A cysteine, the second of two in a row, sits in a loop of structural protein P5 from Parabacteroides. That loop, with its two aspartates and the neighbouring helices, forms the target site for a 119-residue nanobody.

Target sequence: MAKQPRGIRNNNPGNIRNSERNDWNGEVSKADKKDQAFEEFKTMADGVRAMMLLLQKYQRSYNLHTVKELVERWAPRNENNTAAYVRTVCKEMQMPECCGLDLTDKGTMCALVDAMCYVENGVHIDMADIEAGWEKM

Starting nanobody: QLQLVESGGGLVQPGGSLRLSCEASGSTFSIANMAWYRQAPGKQRELVAWITSTEYTYYADSVKGRFTISRDNAKNTVYLQMNSLRPEDTAIYYCAALSPTPRRWELHWGKGTPVTVSS

Backbone model:
Amino acid sequence: MAKQPRGIRNNNPGNIRNSERNDWNGEVSKADKKDQAFEEFKTMADGVRAMMLLLQKYQRSYNLHTVKELVERWAPRNENNTAAYVRTVCKEMQMPECCGLDLTDKGTMCALVDAMCYVENGVHIDMADIEAGWEKM
Amino acid sequence: QLQLVESGGGLVQPGGSLRLSCEASGSTFSIANMAWYRQAPGKQRELVAWITSTEYTYYADSVKGRFTISRDNAKNTVYLQMNSLRPEDTAIYYCAALSPTPRRWELHWGKGTPVTVSS
Repeated sequence: MAKQPRGIRNNNPGNIRNSERNDWNGEVSKADKKDQAFEEFKTMADGVRAMMLLLQKYQRSYNLHTVKELVERWAPRNENNTAAYVRTVCKEMQMPECCGLDLTDKGTMCALVDAMCYVENGVHIDMADIEAGWEKM
Repeated sequence: QLQLVESGGGLVQPGGSLRLSCEASGSTFSIANMAWYRQAPGKQRELVAWITSTEYTYYADSVKGRFTISRDNAKNTVYLQMNSLRPEDTAIYYCAALSPTPRRWELHWGKGTPVTVSS
């Protein structure tokens, strides 16, 4: 328990911050939440779905399409050494950082989330959970 | 298990054209993202062109306007039309597919087809 990464422990593999403005499907009730800074989800698939929905919102609402653009929004440069994050995601996906992504494509989204969750947690999330998150949208 | 068989490579003069084909066998072609990568001697493998199952396309800057990726789902085939070829396009070209396995979505690779552009 104490040795699991925070995102794994919280079923929040993208480390989405806790916000009063967001009401995520599948999040743990306020009475049961133990982490004040980051969201907690009932299942890993719920946490993955939230991540996928947020990434799609970035693309639809903010016109962000490339790995670089999406990651810069997800993990602002000053907070998480964003350039290293981008490099690692691109290496994991075997894609250049300026390659435009279509996040309505299951394979693209699953690969992106897999790579981002690896950066966030230091381990890969089970692909079955990633695909379950996709199916729950 | 998606299997990939490339064809169409060869020797061509600068300014010439080649059309590469990659025939996929297996039930997952219709949901697979398809790509061409290339690797020149002494260099890292690089993405050349990508086409999703929904036909969204990407091209490396070095080939934009000269190369066209396309797919024919009825024939389980992806193509790379290479026009205005240059000596720096010389490489082994690999067909690749991003498709599901029991454990993950991962890239599957063909054996590669060599392309040589020289006089």

All structures and binding outcomes here are predictions, with no affinity measurements behind them. Residues are numbered sequentially along each chain, not by an antibody scheme, and belong to the nanobody unless marked as the target's. Each candidate is compared with the working design, the best so far. At first this is the starting nanobody, which has no reliable placement on the target.

## Candidate 1: L107W

L107W, in CDR3, is predicted to stabilize the complex. The nanobody now takes up a defined position, with W107 hydrogen bonding to the backbone of target M93 and resting against target Q94. Tryptophan offers a broad ring and an NH donor that leucine lacks, which plausibly anchor it here. The substitution is carried forward.

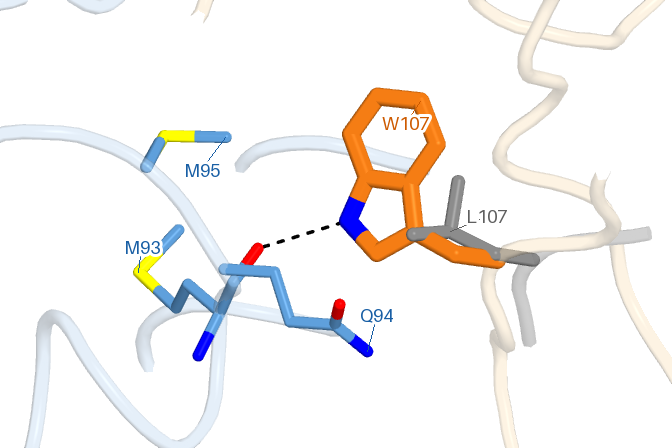
L107W is shown with the old side chain in gray, the new one in orange, and target M93, Q94 and M95 in blue. Throughout, dashed lines are the polar contacts of just the one model drawn; the text counts only contacts that most of the models share.

## Candidate 2: A32S

The CDR1 substitution A32S is predicted to destabilize the complex. A32 has no lasting contact with the target, yet with serine the binding mode becomes uncertain. The contacts do not explain why, and the working design stands.

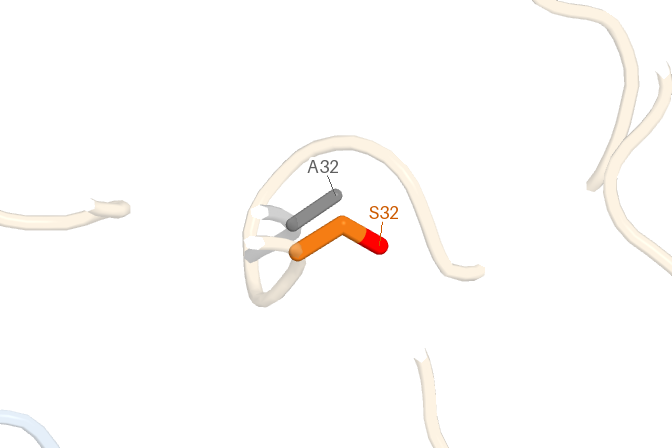
A32S is shown with no target residue near enough to draw.

## Candidate 3: A32S+Y58F

Combining A32S with Y58F in CDR2 is predicted to destabilize the complex greatly. Y58 lies against target C99, while the variant has no dependable placement and is dropped. Since A32S alone costs less, removing the tyrosine hydroxyl appears to add to the damage in this background.

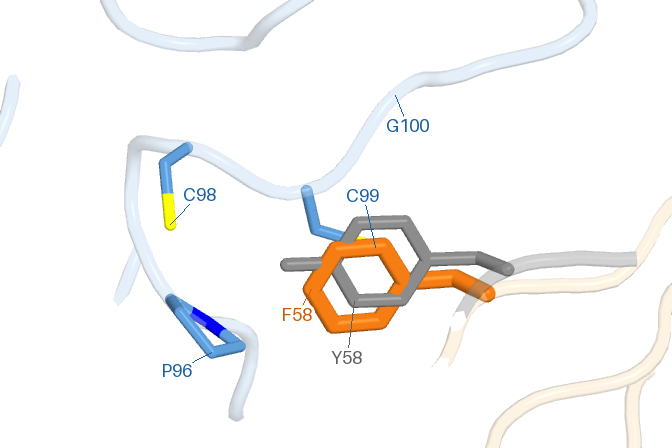
Y58F is shown beside target P96, C98, C99 and G100.

## Candidate 4: Y56H+R104L

Y56H+R104L, spanning CDR2 and CDR3, is predicted to destabilize the complex severely. In the working design, Y56 leans on target D102, and R104 forms salt bridges with target E92 and D114. The variant finds no convincing arrangement. Leucine cannot pair with those acids, a likely cost, but the histidine may also contribute.

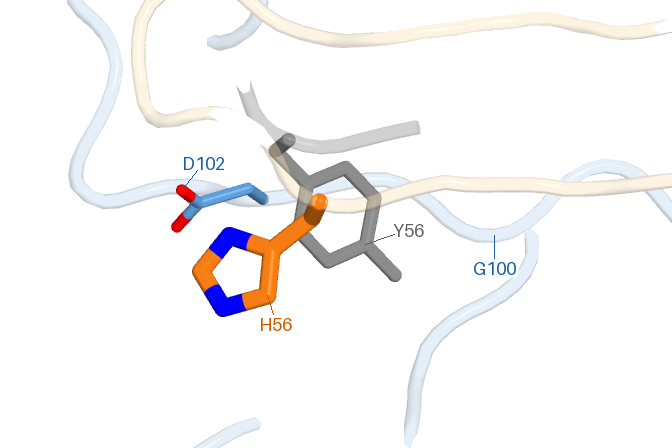
Y56H appears with target G100 and D102.

## Candidate 5: T52S

In CDR2, T52S is predicted to destabilize the complex sharply. T52 sits against target D105, and with serine the nanobody can no longer be placed reliably. Serine keeps the hydroxyl but lacks the methyl group, which may support packing or loop shape in this setting. The working design keeps its threonine.

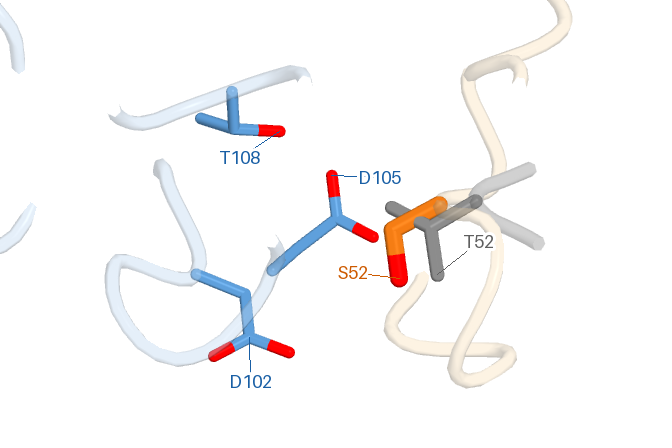
T52S is shown among target D102, D105 and T108.

## Candidate 6: L98F+R104N

The CDR3 pair L98F+R104N is predicted to destabilize the complex by a wide margin. L98 only grazes target G107 and A111, while R104 pairs with the two target acids; the variant has no settled position. Phenylalanine may crowd the helix, and asparagine lacks arginine's reach and charge, but their effects cannot be separated.

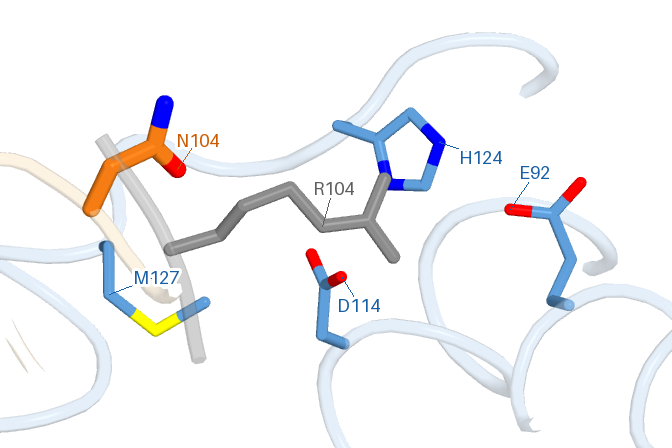
R104N is drawn with target E92, D114, H124 and M127.

## Candidate 7: N33A

N33A, in CDR1, is predicted to destabilize the complex. N33 hydrogen bonds to target D105 and T108, whereas alanine holds no steady contact. The nanobody shifts: T52 leaves target D105, R104 loses its salt bridge to target D114, and W105 loses its hydrogen bond to target E131. Asparagine seems to help position the working design, which is retained.

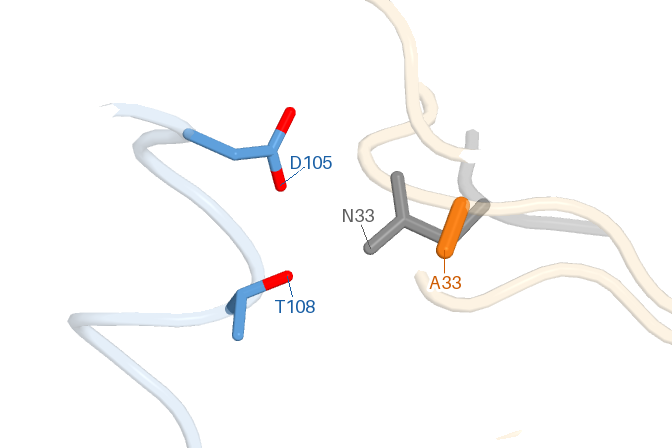
N33A is shown next to target D105 and T108.

## Candidate 8: L98N

Placing L98N in CDR3 is predicted to destabilize the complex greatly. Although leucine only brushes target G107 and A111, the asparagine variant has no trustworthy binding mode. An amide may be costly to bury here, or leucine may support the loop itself. A need for a moderately sized hydrophobic residue would also fit candidate 6. L98 stays.

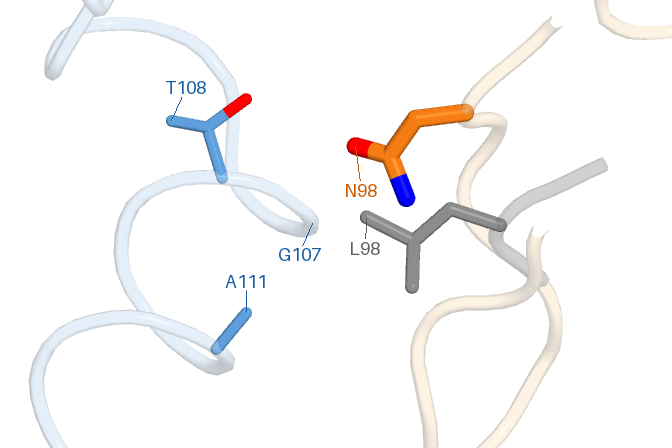
L98N appears beside target G107, T108 and A111.

## Candidate 9: A32S+N33A

Together, A32S+N33A in CDR1 are predicted to stabilize the complex greatly. Where A32 has no steady partner, S32 hydrogen bonds to target D105 and the backbone of target G107. A33 gives up asparagine's bonds and only skims target D105 and T108.

Elsewhere, T52 gains a hydrogen bond to target D102, the S53 backbone gains one to target D105, and L98 settles against target G107. Packing is lost between W105 and target M127, and between W107 and target Q94.

Each substitution is unfavorable alone, so the benefit belongs to the pair. Shrinking residue 33 may let serine approach the aspartate and take over the polar role. Both join the working design.

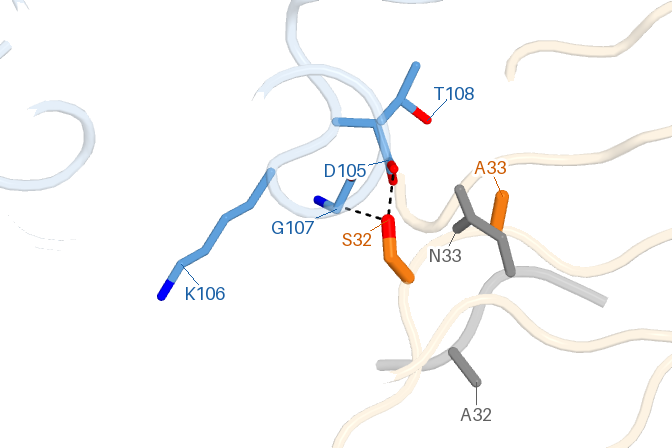
A32S+N33A is shown with target D105, K106, G107 and T108.

## Candidate 10: R104I+W107T

R104I+W107T, both in CDR3, is predicted to destabilize the complex severely. R104 bridges to target E92 and D114 and bonds to that glutamate's backbone, while W107 bonds to the backbone of target M93. The variant cannot be positioned with confidence and is discarded. Two short, branched side chains probably cannot reach these partners, though either loss could dominate.

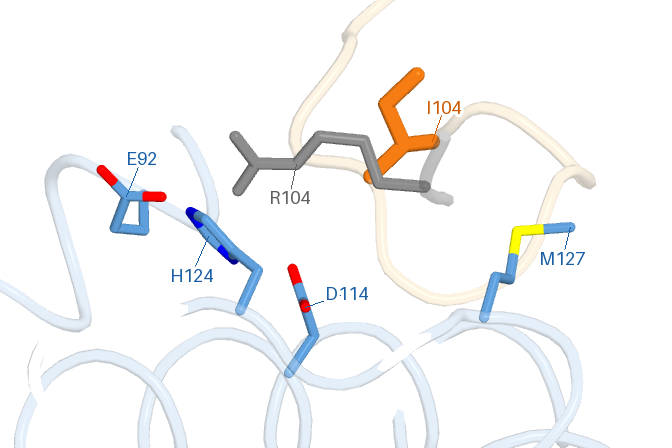
R104I is overlaid on the working design's pose, with target E92, D114, H124 and M127.

## Candidate 11: Y58F

On its own, Y58F in CDR2 is predicted to leave stability essentially unchanged. Either ring rests on target C99, suggesting that the hydroxyl matters little here, unlike in the background of candidate 3. Tyrosine is retained.

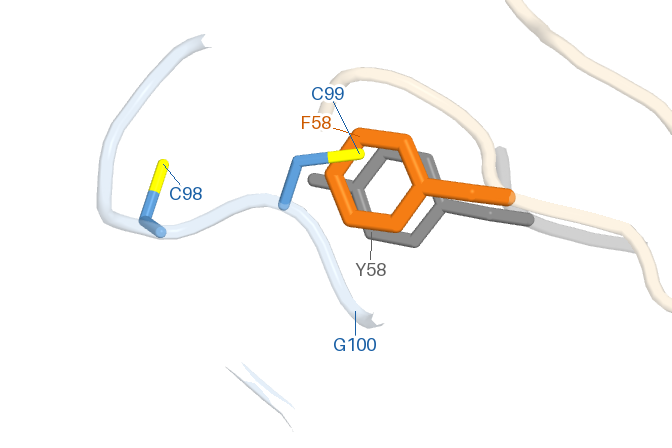
Y58F is drawn beside target C98, C99 and G100.

## Candidate 12: T52S

Tried with the new CDR1, T52S is predicted to stabilize the complex. Like threonine, serine hydrogen bonds to target D102 and fits against target D102 and D105. The gain appears nearby, where Y56 now meets target L101, so losing the methyl may let CDR2 settle closer.

Only A32S+N33A separates this candidate from candidate 5, which shows how neighbouring loops can reverse a substitution's predicted effect. S52 is carried forward.

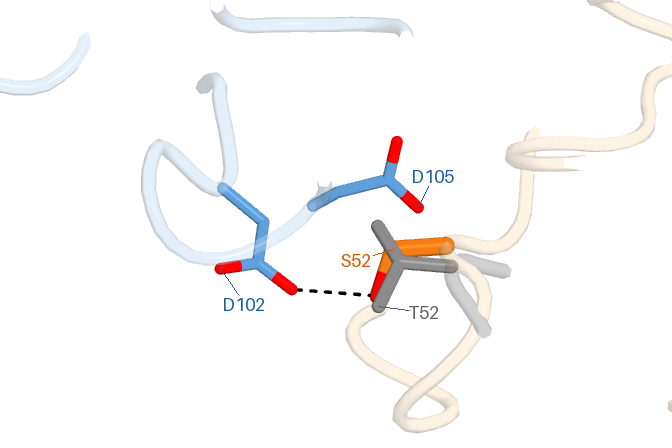
T52S appears with target D102 and D105.

## Candidate 13: T101W+R104T

In CDR3, T101W+R104T is predicted to destabilize the complex. T101 lightly touches target M127, but the larger tryptophan finds no regular partner. R104 at this stage pairs with target E92 and lies against target H124, whereas threonine merely grazes target D114 and M127. S32 also loses its bond to target G107. The missing charge is a plausible cause, though not an isolated one, and neither substitution is kept.

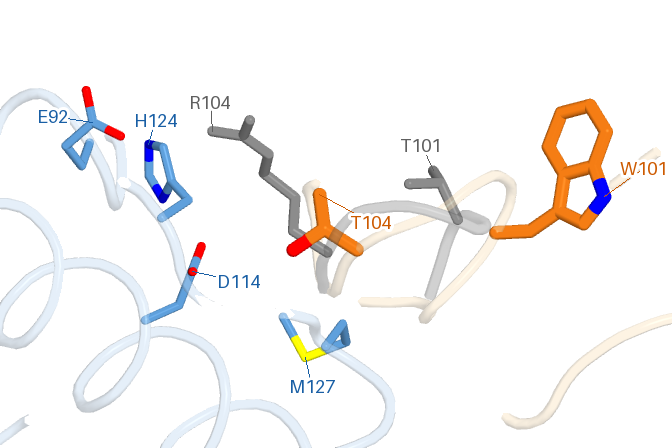
T101W+R104T is shown with target E92, D114, H124 and M127.

## Candidate 14: S52H+T54K

The CDR2 pair S52H+T54K is predicted to destabilize the complex greatly. S52 and T54 both hydrogen bond to target D102. Histidine still touches that aspartate but bonds to target T108 instead, and lysine makes no lasting contact despite its complementary charge.

W107 regains target Q94, but the bonds from S32 to target G107 and from the S53 backbone to target D105 disappear. Short hydroxyl side chains seem to fit this acidic loop better, and both stay.

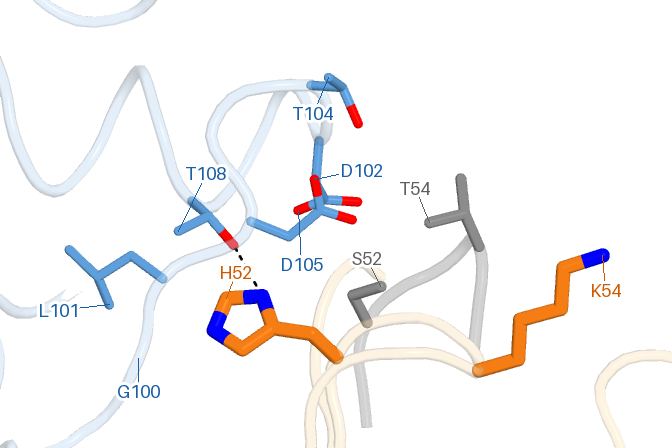
S52H+T54K is drawn with target G100, L101, D102, T104, D105 and T108.

## Candidate 15: Y58F

With S52 in place, Y58F is again predicted to be about neutral. Tyrosine contacts target C99, and phenylalanine extends this to target C98 and G100. Touching more residues need not mean greater predicted stability, and Y58 remains.

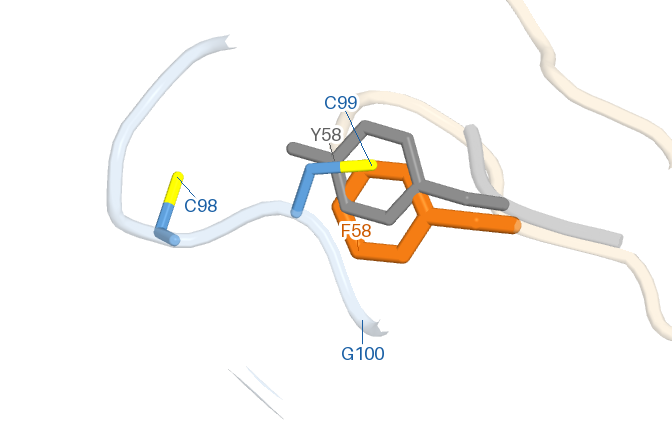
Y58F is shown alongside target C98, C99 and G100.

## Candidate 16: Y56F

Y56F, also in CDR2, is predicted neither to stabilize nor to destabilize the complex appreciably. Both rings lie along target G100, L101 and D102, so the aromatic surface probably does the work. The working design keeps Y56.

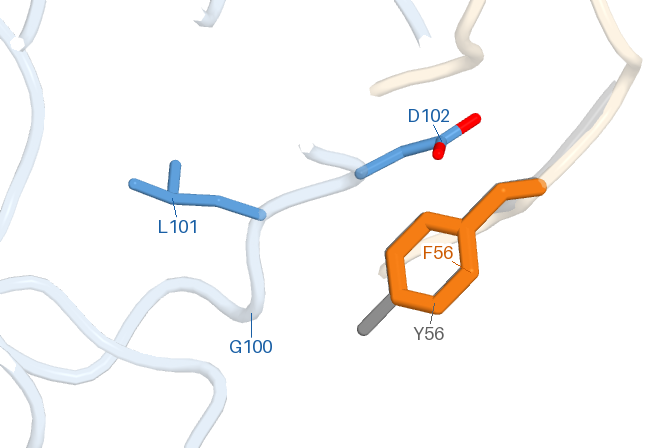
Y56F appears beside target G100, L101 and D102.

## Candidate 17: W105T

The CDR3 substitution W105T is predicted to destabilize the complex. Tryptophan covers target K106, G107 and C110 on one helix and hydrogen bonds to target E131 on another. Threonine reaches only target G107, apparently too small to span the surface, so W105 stays.

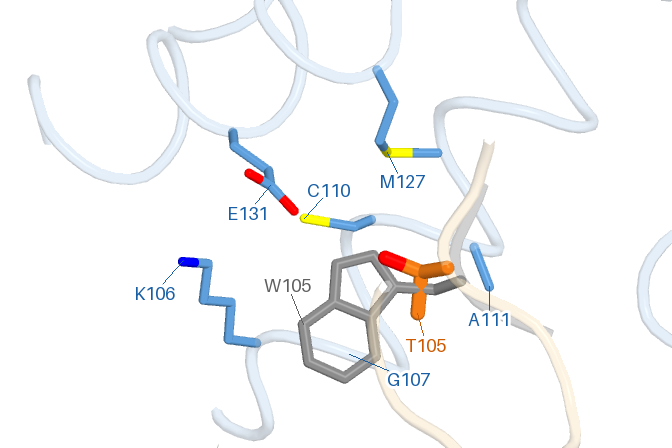
W105T is shown with target K106, G107, C110, A111, M127 and E131.

## What the target wants

The best design is candidate 12, carrying A32S+N33A+T52S+L107W. Its interface is modelled with confidence, and its complex is predicted to be far more stable than that of the starting nanobody.

Final nanobody: QLQLVESGGGLVQPGGSLRLSCEASGSTFSISAMAWYRQAPGKQRELVAWISSTEYTYYADSVKGRFTISRDNAKNTVYLQMNSLRPEDTAIYYCAALSPTPRRWEWHWGKGTPVTVSS

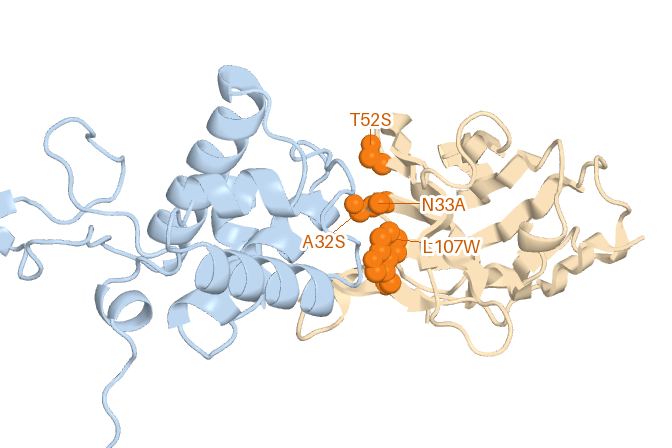
The whole final complex is shown with the target in pale blue, the nanobody in pale orange and the substituted side chains as orange spheres.

Around target D102 and D105, the predictions favor small hydrogen-bonding residues: S32, S52, S53 and T54. S32 and A33 belong together, and S52 is favored only once that pair is present.

Along the target's cysteine-bearing loop, the modelled packing comes from L47, W50 and the rings at 56 and 58, where either tyrosine can become phenylalanine with little predicted effect. Framework Y37 bonds to the backbone of target Q94, although it, L47 and W50 are untested by substitution.

In CDR3, the predictions favor leucine at 98 against target G107, tryptophan at 105 across the helices, and tryptophan at 107 to reach the backbone of target M93. Arginine at 104 appears to suit target E92, though it is only ever replaced alongside another residue. The predictions argue against a polar amide at 98, shrinking the tryptophans, removing the charge at 104, or putting bulky residues at 52 and 54 together.